# Mutating a minibinder against a bacterial DUF433 protein

The surface this binder covers on its target, a bacterial DUF433 domain-containing protein, is mostly helical, with a few loops at the margins. It combines aliphatic and aromatic side chains with a scattering of lysines and glutamates.

Target sequence: MNHLITIHPEIQSGTPVFFNTRVPVKNLFDYIKGGHTIAEFVDDFPSVKPEQARAVLELAESSVTLNFSRNAHLVA

Starting minibinder, 69 residues: NIIAAILFRELGEVLASPRFLRGFRRAMGGEEEEEEEEEDEEAIEERVRALFERYGPEAMFSFLRRLLA

The two are predicted to dock like this:
């Protein structure tokens, strides 16, 4: 259960997808931009579980936070 | 890491989107809204950096989580 995202050239032309699905991760973020909830997203893409969608969002938050935290610490 | 870069871009686009920012600013102020220019063709990284400097990442992520709960 440590896998969240698959990148494979034969799946969606190498677009990142949720693990064990063919659903692009981008679709989650497009839904969020459109004002939709995770519940609505998984209802439309039932191969994705709510906990998978939530875990990917958490990873994204960490990725953004870490990027700017590193930049903030570059000045010594 | 490619995955981190992709997720940064996707989430950054959400945080800089007009819909998210309108809701977030309303939640922060409540009584009045500051007008900000809509996102144009600025680099997402620069836009997100400015938003984090102004509002703080913790507040923005907290609001996002409430929207999606």
């Amino acid at each position: 259960m440590n896998h969240l995202i698959t990148i494979h050239p034969e799946i969606q032309s190498g677009t990142p997808v949720f693990f064990n699905t063919r659903v692009p991760v981008k679709n989650l973020f497009d839904y969020i931009k459109g004002g939709h909830t995770i519940a609505e997203f998984v209802d439309d893409f039932p191969s994705v579980k709510p906990e998978q969608a939530r875990a990917v969002l958490e990873l994204a938050e960490s990725s953004v936070t870490l990027n700017f935290s590193r930049n903030a610490h570059l000045v010594a | 890491n490619i995955i981190a870069a992709i997720l940064f871009r996707e989430l950054g686009e959400v945080l800089a989107s007009p819909r998210f920012l309108r809701g977030f600013r309303r939640a922060m102020g409540g009584e009045e809204e500051e007008e900000e220019e809509e996102e144009d063709e600025e680099a997402i990284e620069e836009r997100v950096r400015a938003l984090f400097e102004r509002y703080g990442p913790e507040a923005m992520f907290s609001f996002l989580r409430r929207l999606l709960a």

The binder's first helix lies along target I5, F29, A60 and V64. Its second reaches the loop at target G34 and G35, its third meets target F68, and its fourth runs from target E61 to I38.

None of these binders has been made or assayed, so all structures and binding effects are predictions. Each step mutates the parent, meaning the best design so far, and is judged against it. Mutations always refer to the binder.

## Step 1: F61Y + L68A

With F61Y + L68A, predicted affinity decreases sharply. In the parent, binder F61 rests on target E61 and V64, while binder L68 sits against target I32, T37 and I38. The mutations add a hydroxyl to the ring and trim the leucine to a methyl. The variant has no reliable pose, so its contacts cannot tell us why the pair does poorly.

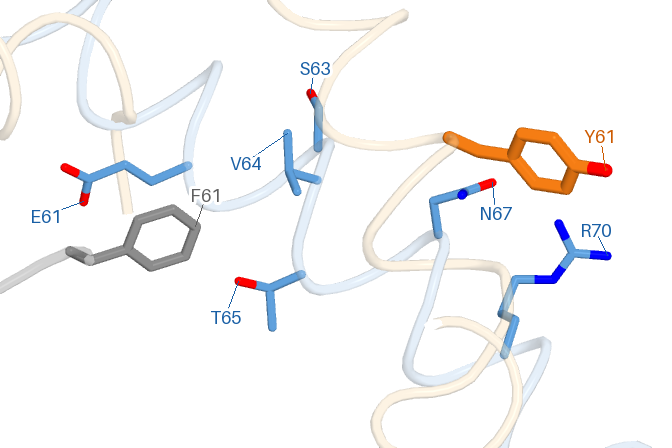
F61Y laid onto the parent's pose near target E61, V64 and T65, with the old side chain gray, the new one orange and target residues blue. The close-ups each come from a single predicted structure, whose polar contacts are dashed; the text follows the consensus of the predictions, so the two can differ.

## Step 2: L7M + V48D

L7M + V48D is strongly disfavored by the calculation. The methionine keeps the leucine's contacts with target I5, F29 and A60, exchanging L59 for V25. The aspartate loses the valine's contact with target F68, and binder R49 and F52 slip off target F68 and V64, respectively. A charge beside an aromatic ring is a plausible culprit, though the methionine may contribute.

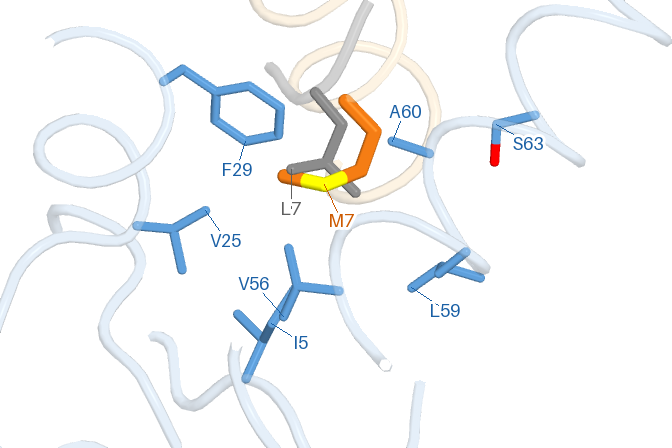
L7M among target I5, V25, F29, L59 and A60.

## Step 3: L11V + R49I

L11V + R49I leaves predicted affinity about where it was. The shorter valine still covers target F29, A60 and V64 but no longer reaches E61. Isoleucine takes over the arginine's contact with target F68 and adds N71, while binder P57 also meets that ring. Both sites seem to accept these nonpolar replacements, unless a gain masks a loss. The parent stays.

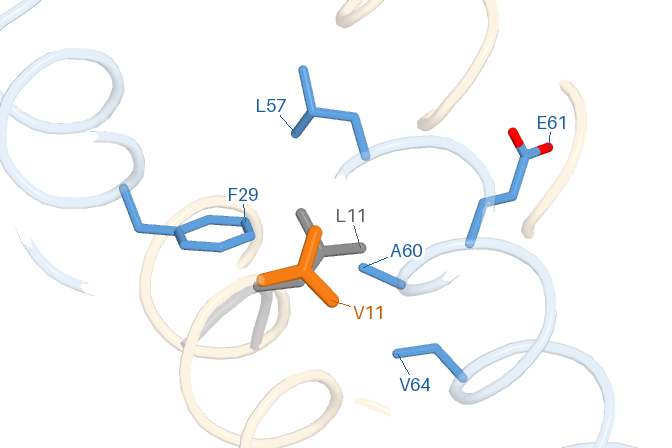
L11V beside target F29, A60, E61 and V64.

## Step 4: F8S + A69S

F8S + A69S comes out ahead in the prediction. The phenylalanine lay against target V64 and N67; the serine fits against S63 and V64 and hydrogen-bonds to N67. A small hydroxyl may suit this partly polar spot better than a ring.

Binder S69 only grazes target T37, where alanine had no steady partner, but its neighbor L68 gains a backbone-to-backbone hydrogen bond with target I38. Binder F61 loses target V64. Either serine could account for the gain, and both carry forward.

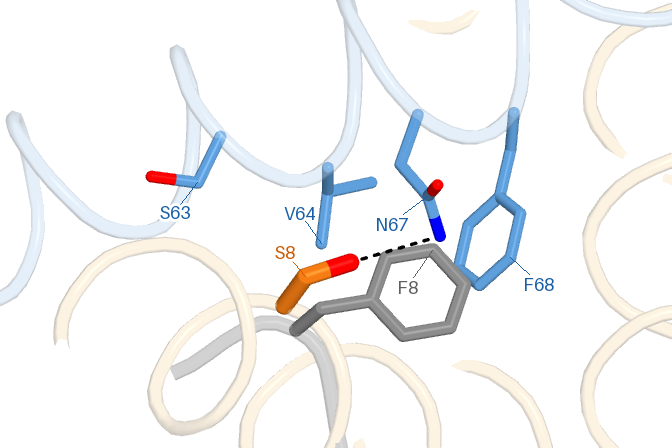
F8S next to target S63, V64 and N67.

## Step 5: L67P + L68E

The L67P + L68E variant is a much poorer predicted binder. Binder L67 only brushed target T37, but L68 nestled against target I32, T37 and I38 and made the backbone bond. No dependable pose emerges. Proline may distort the end of the helix, and glutamate would bring a charge up against two isoleucines.

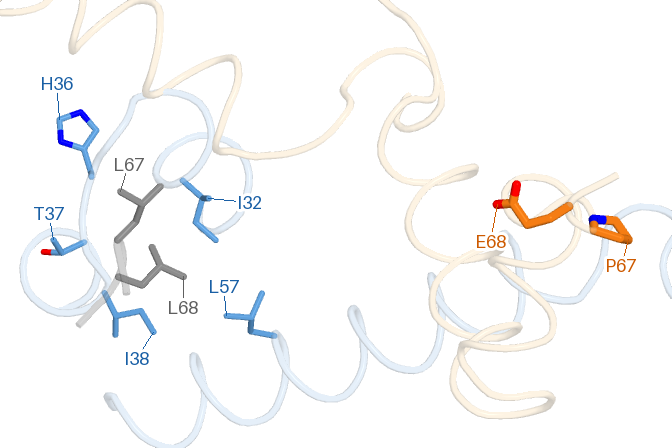
L67P + L68E laid onto the parent's pose by target I32, T37 and I38.

## Step 6: L7H + L15F

L7H + L15F is predicted to diminish binding greatly. Binder L7 was surrounded by target I5, F29, L59 and A60, and binder L15 just skimmed V64. Neither replacement finds a stable partner. The pose shifts, pulling binder I3 off target I7 and binder S8 off target S63 and V64. Polar histidine probably fits the leucine's greasy site badly, although the added bulk at position 15 could matter too.

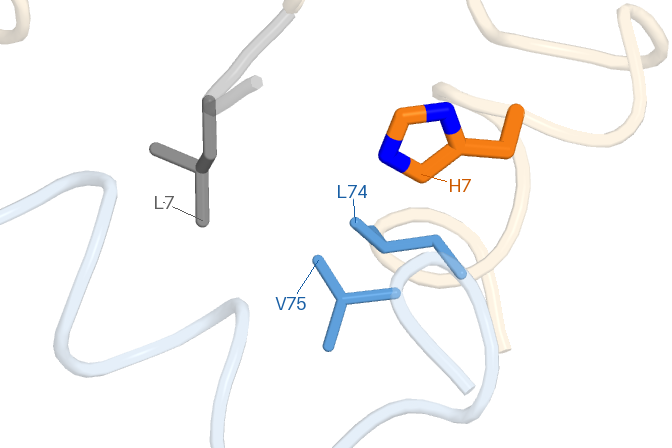
L7H with the old binder laid onto the new pose, showing target L74 and V75.

## Step 7: N1Y + F61P

N1Y + F61P falls far behind in the prediction. Binder N1 had no lasting contact, F61 leaned on target E61, and the variant cannot be placed with confidence. The proline is the likelier suspect, since it removes both the ring and a backbone NH within the fourth helix.

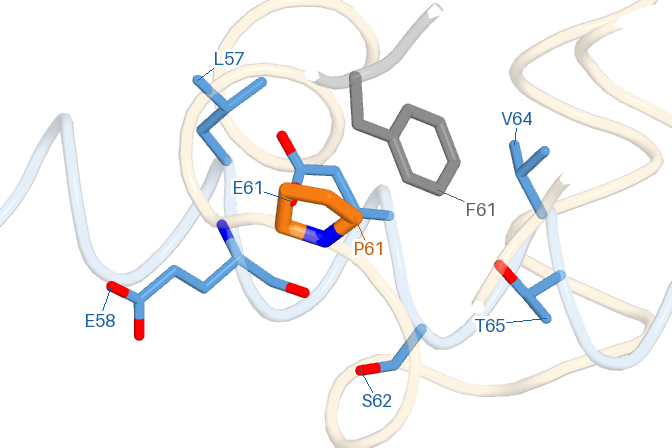
F61P laid onto the parent's pose near target E58, E61 and V64.

## Step 8: N1S + G12V

For N1S + G12V, predicted affinity increases. Position 1 stays clear of the target either way. Glycine 12 hardly reached target V64, whereas valine contacts both V64 and F68, and binder E45 gains a hydrogen bond to target N67. Filling a gap beside nonpolar residues is the natural reading, though the valine is not tested alone. Both mutations join the parent.

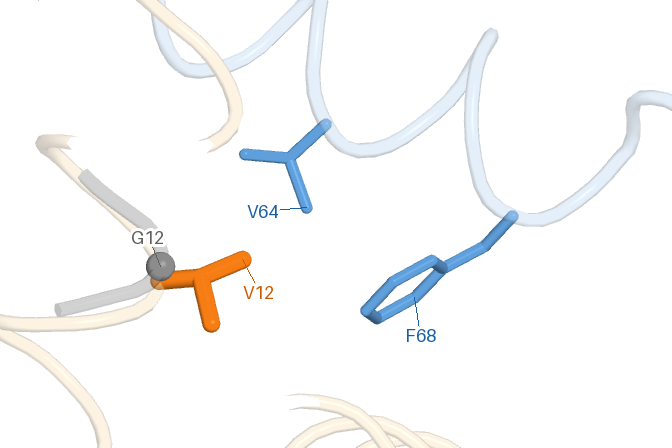
G12V against target V64 and F68.

## Step 9: R19Y + R49V

The calculation disfavors R19Y + R49V. Binder R19 lay along target G34 and G35 and hydrogen-bonded to the backbone of K33; tyrosine retains only G35. Valine 49 still touches target F68, as arginine did. Binder V12 also loses target V64, and binder E45 loses target N67 and F68. Arginine's reach may suit exposed loop backbone, but the losses are too scattered to assign to one mutation.

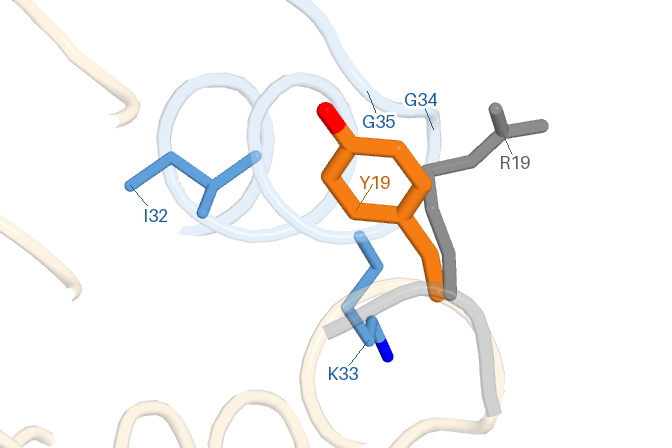
R19Y near target K33, G34 and G35.

## Step 10: E10L + E13S

E10L + E13S makes no real difference to predicted binding. Leucine preserves the glutamate's contacts with target K26 and F29 and removes a negative charge near target D30. At position 13, a salt bridge to target K33 becomes a hydrogen bond. Relief of repulsion may offset the lost bridge, or neither may count for much. The parent is kept.

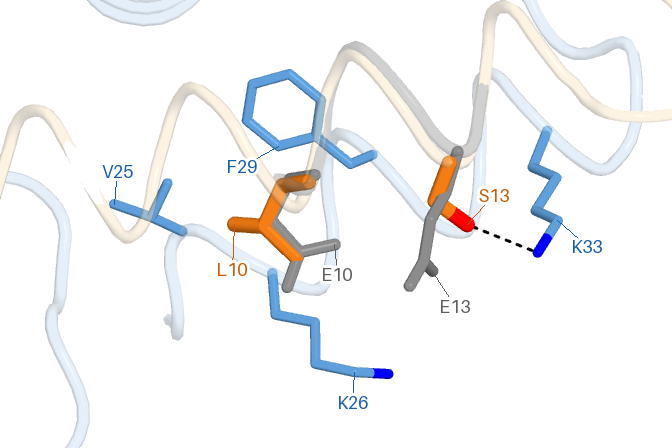
E10L + E13S alongside target K26, F29 and K33.

## Step 11: V14I + F61Y

V14I + F61Y comes out level with the parent in the prediction. Isoleucine meets the same target F29, I32 and K33 as valine. Tyrosine keeps the ring on target E61 and adds hydrogen bonds to that residue's backbone and to target T65. Meanwhile, binder E10, L11 and R19 lose target K26, F29 and G34, respectively, which may cancel any benefit. Neither mutation is kept, but F61Y is evidently tolerable here, unlike in the step 1 pairing.

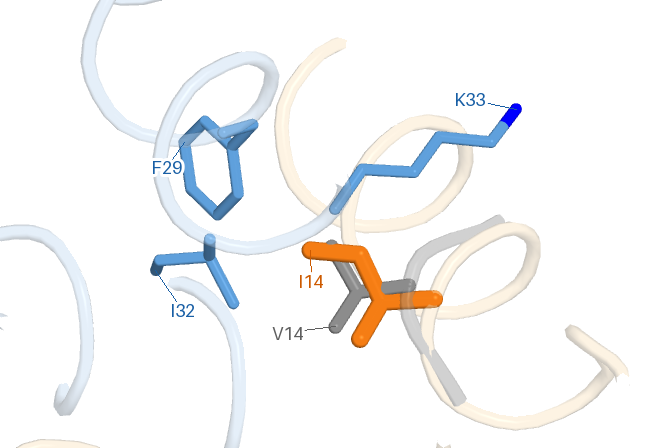
V14I beside target F29, I32 and K33.

## Step 12: F52R + R65H

Predicted affinity drops steeply with F52R + R65H. Binder F52 spanned target V64 and F68, and arginine holds only F68. Histidine 65 touches and hydrogen-bonds to target E61 in place of the salt bridge. Binder P57 and F61 pick up target F68 and V64, but binder S8 and V12 lose V64 and E45 loses its bond to target N67. Replacing the phenylalanine with a charge may unsettle this whole nonpolar cluster.

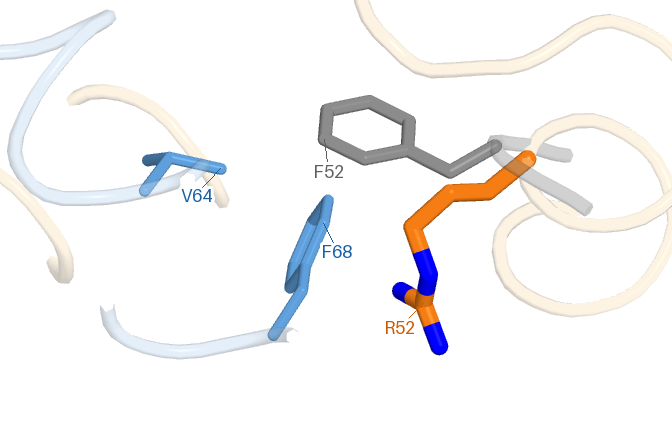
F52R next to target V64 and F68.

## Step 13: L11E + E13K

L11E + E13K gives a far poorer predicted binder. Binder L11 sat among target F29, A60, E61 and V64, while E13 paired with target K33. The variant has no trustworthy pose, but chemistry suggests two problems: a carboxylate in a largely nonpolar site beside another glutamate, and a lysine facing a lysine.

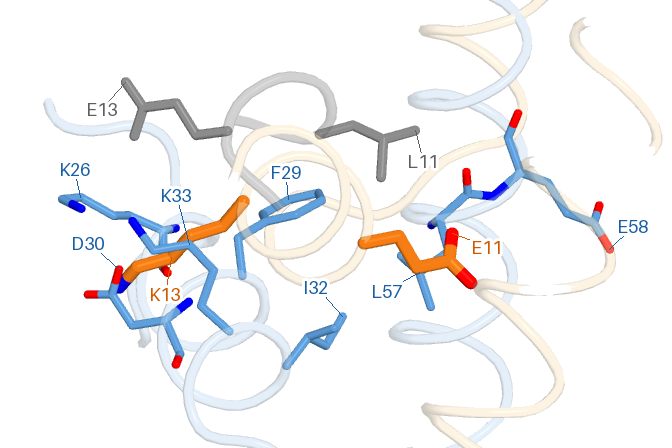
L11E + E13K laid onto the parent's pose near target F29, D30 and K33.

## Step 14: L11F + F61I

L11F + F61I is predicted to diminish binding. Phenylalanine 11 touches the same target F29, A60, E61 and V64 as leucine, and isoleucine 61 stays on target E61. The losses are elsewhere: binder R19 and E45 give up their hydrogen bonds to target K33 and N67, and binder L68 leaves target I38. The larger residue at 11 may nudge the binder out of register, but the local contacts do not settle it.

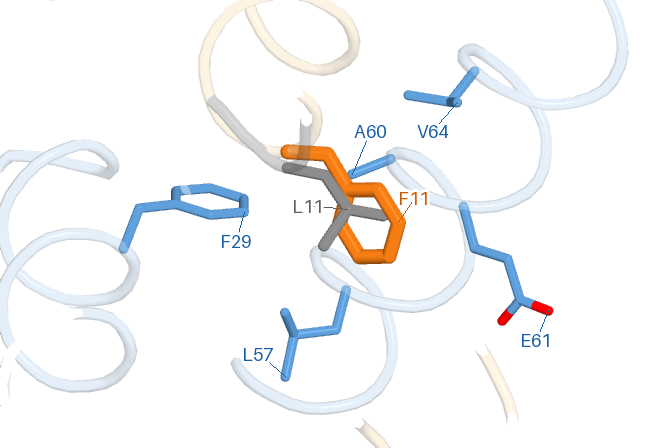
L11F among target F29, A60, E61 and V64.

## Step 15: E13Q + F52E

The calculation heavily disfavors E13Q + F52E. Glutamine barely reaches target K33, the former salt-bridge partner. Glutamate 52 keeps target F68 but loses V64; binder F61 gains V64, and binder E45 leaves F68. Since step 10 gave up the same bridge without net cost, suspicion falls on position 52, where both charge signs now accompany large losses.

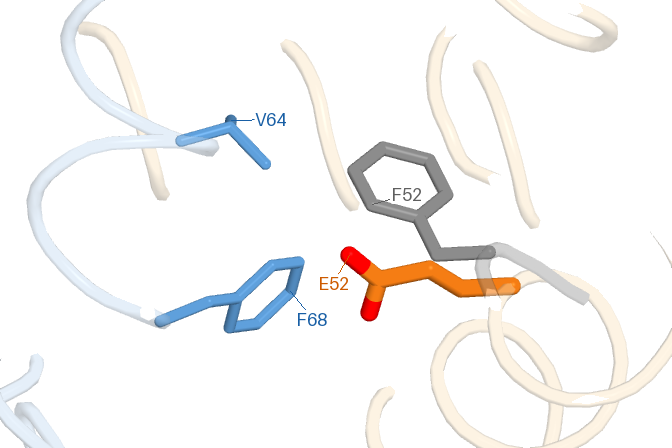
F52E beside target V64 and F68.

## Step 16: A4S + R65E

A4S + R65E comes out a long way behind in the prediction. The binder adopts a different pose. Position 4 goes from grazing target S63 to grazing target I7, and position 65 trades its salt bridge with target E61 for a faint touch on target P16. Repulsion between the new glutamate and target E61 would plausibly make the original arrangement unfavorable.

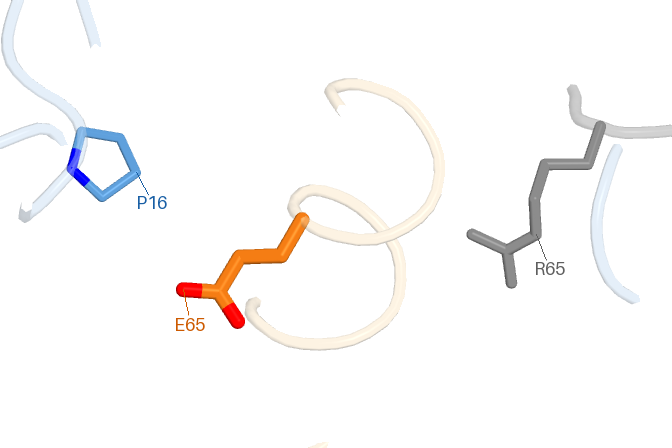
R65E with the old binder laid onto the new pose, showing target P16.

## Step 17: R19N + L68H

With R19N + L68H, the design is a much poorer predicted binder. Binder R19 engaged the target's K33 backbone, G34 and G35, and binder L68 lay against target I32 and I38. No convincing pose is found. Asparagine may be too short to reach the loop, and histidine may be too polar for the isoleucines.

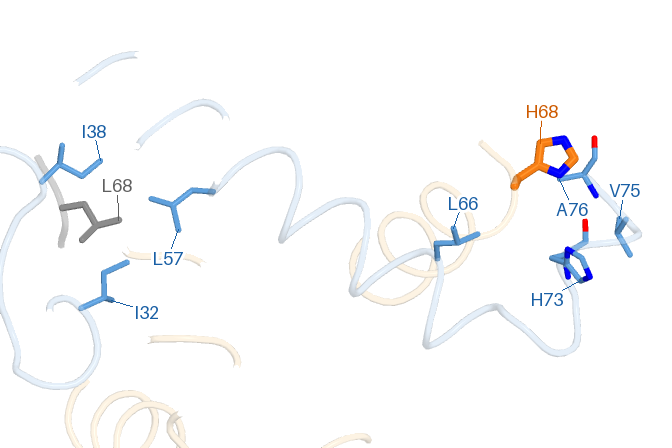
L68H laid onto the parent's pose near target I32, I38 and L57.

## Step 18: R65W + L68A

R65W + L68A is predicted to boost binding. Arginine 65 made a salt bridge with target E61. Tryptophan keeps a hydrogen bond to that glutamate and spreads over target R54, L57 and E58. Its broad ring can cover a leucine and the carbon stems of charged residues while its NH serves as a donor.

Alanine 68 retains the leucine's contacts with target I32 and I38 and forms a backbone hydrogen bond with I38. Binder V14 loses target I32, and R19 loses its bond to target K33. L68A was also part of the large loss in step 1, so its effect may depend on context, perhaps on the tryptophan supplying contact nearby. Both mutations carry forward.

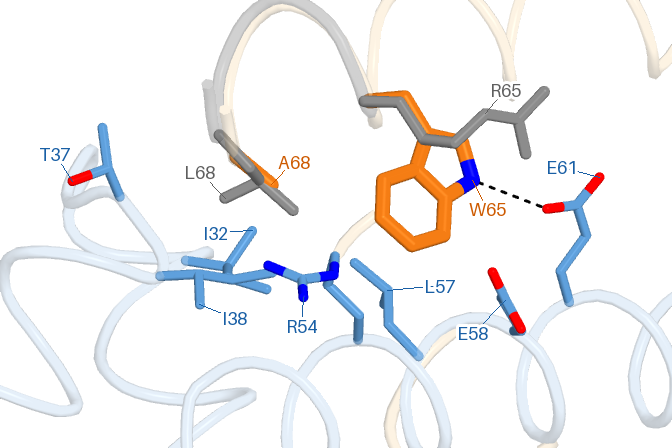
R65W + L68A with target I32, I38, R54, L57, E58 and E61.

## Step 19: S8N + F52V

Predicted affinity decreases markedly with S8N + F52V. Binder S8 fitted against target S63 and V64 and bonded to N67, while binder F52 covered target V64 and F68. The variant yields no reliable pose. Valine may be too small to replace the ring, or asparagine may fit the serine's spot poorly.

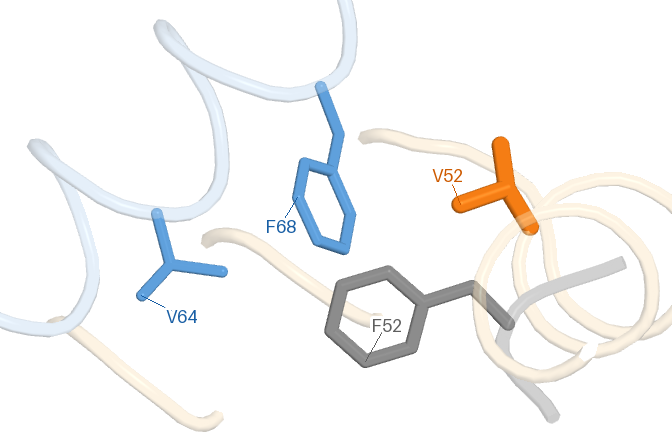
F52V laid onto the parent's pose by target V64 and F68.

## The resulting design and what the target wants

The best design is the one from step 18, carrying N1S + F8S + G12V + R65W + L68A + A69S. It is a far better predicted binder than the start, and its modelled interface is confident.

Final sequence: SIIAAILSRELVEVLASPRFLRGFRRAMGGEEEEEEEEEDEEAIEERVRALFERYGPEAMFSFLWRLAS

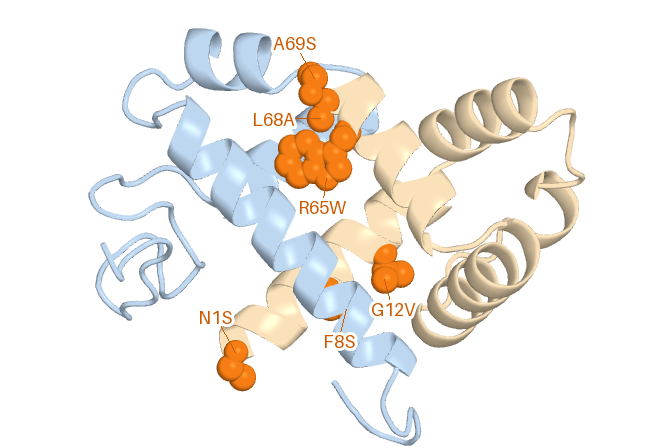
The final complex, with the target pale blue, the binder pale orange and side chains that differ from the start as orange spheres.

Because mutations came in pairs, preferences at single positions are inferences. The predictions favor a nonpolar face on the first helix: binder I3, L7, L11 and V14 together cover target I5, I7, F29, A60 and V64. Medium aliphatic residues suit this face, with valine tolerated at 11 and isoleucine at 14. Binder V12, V48 and F52 extend the cover to target F68, and every variant replacing F52 fares much worse.

Around that core, the calculation favors a small hydroxyl at binder position 8 for target N67, and tryptophan at 65 to cover target L57 while bonding to E61. Binder position 61 accepts phenylalanine or, in one pairing, tyrosine. Position 68 suits a nonpolar residue against target I32 and I38, with alanine sufficient alongside W65. Arginine is worth keeping at binder position 19, while 10, 13 and 49 allow some variation.

The predictions argue against charged or polar residues at binder positions 7, 11, 48, 52 and 68, proline in the last helix, and like charges facing target K33 or E61.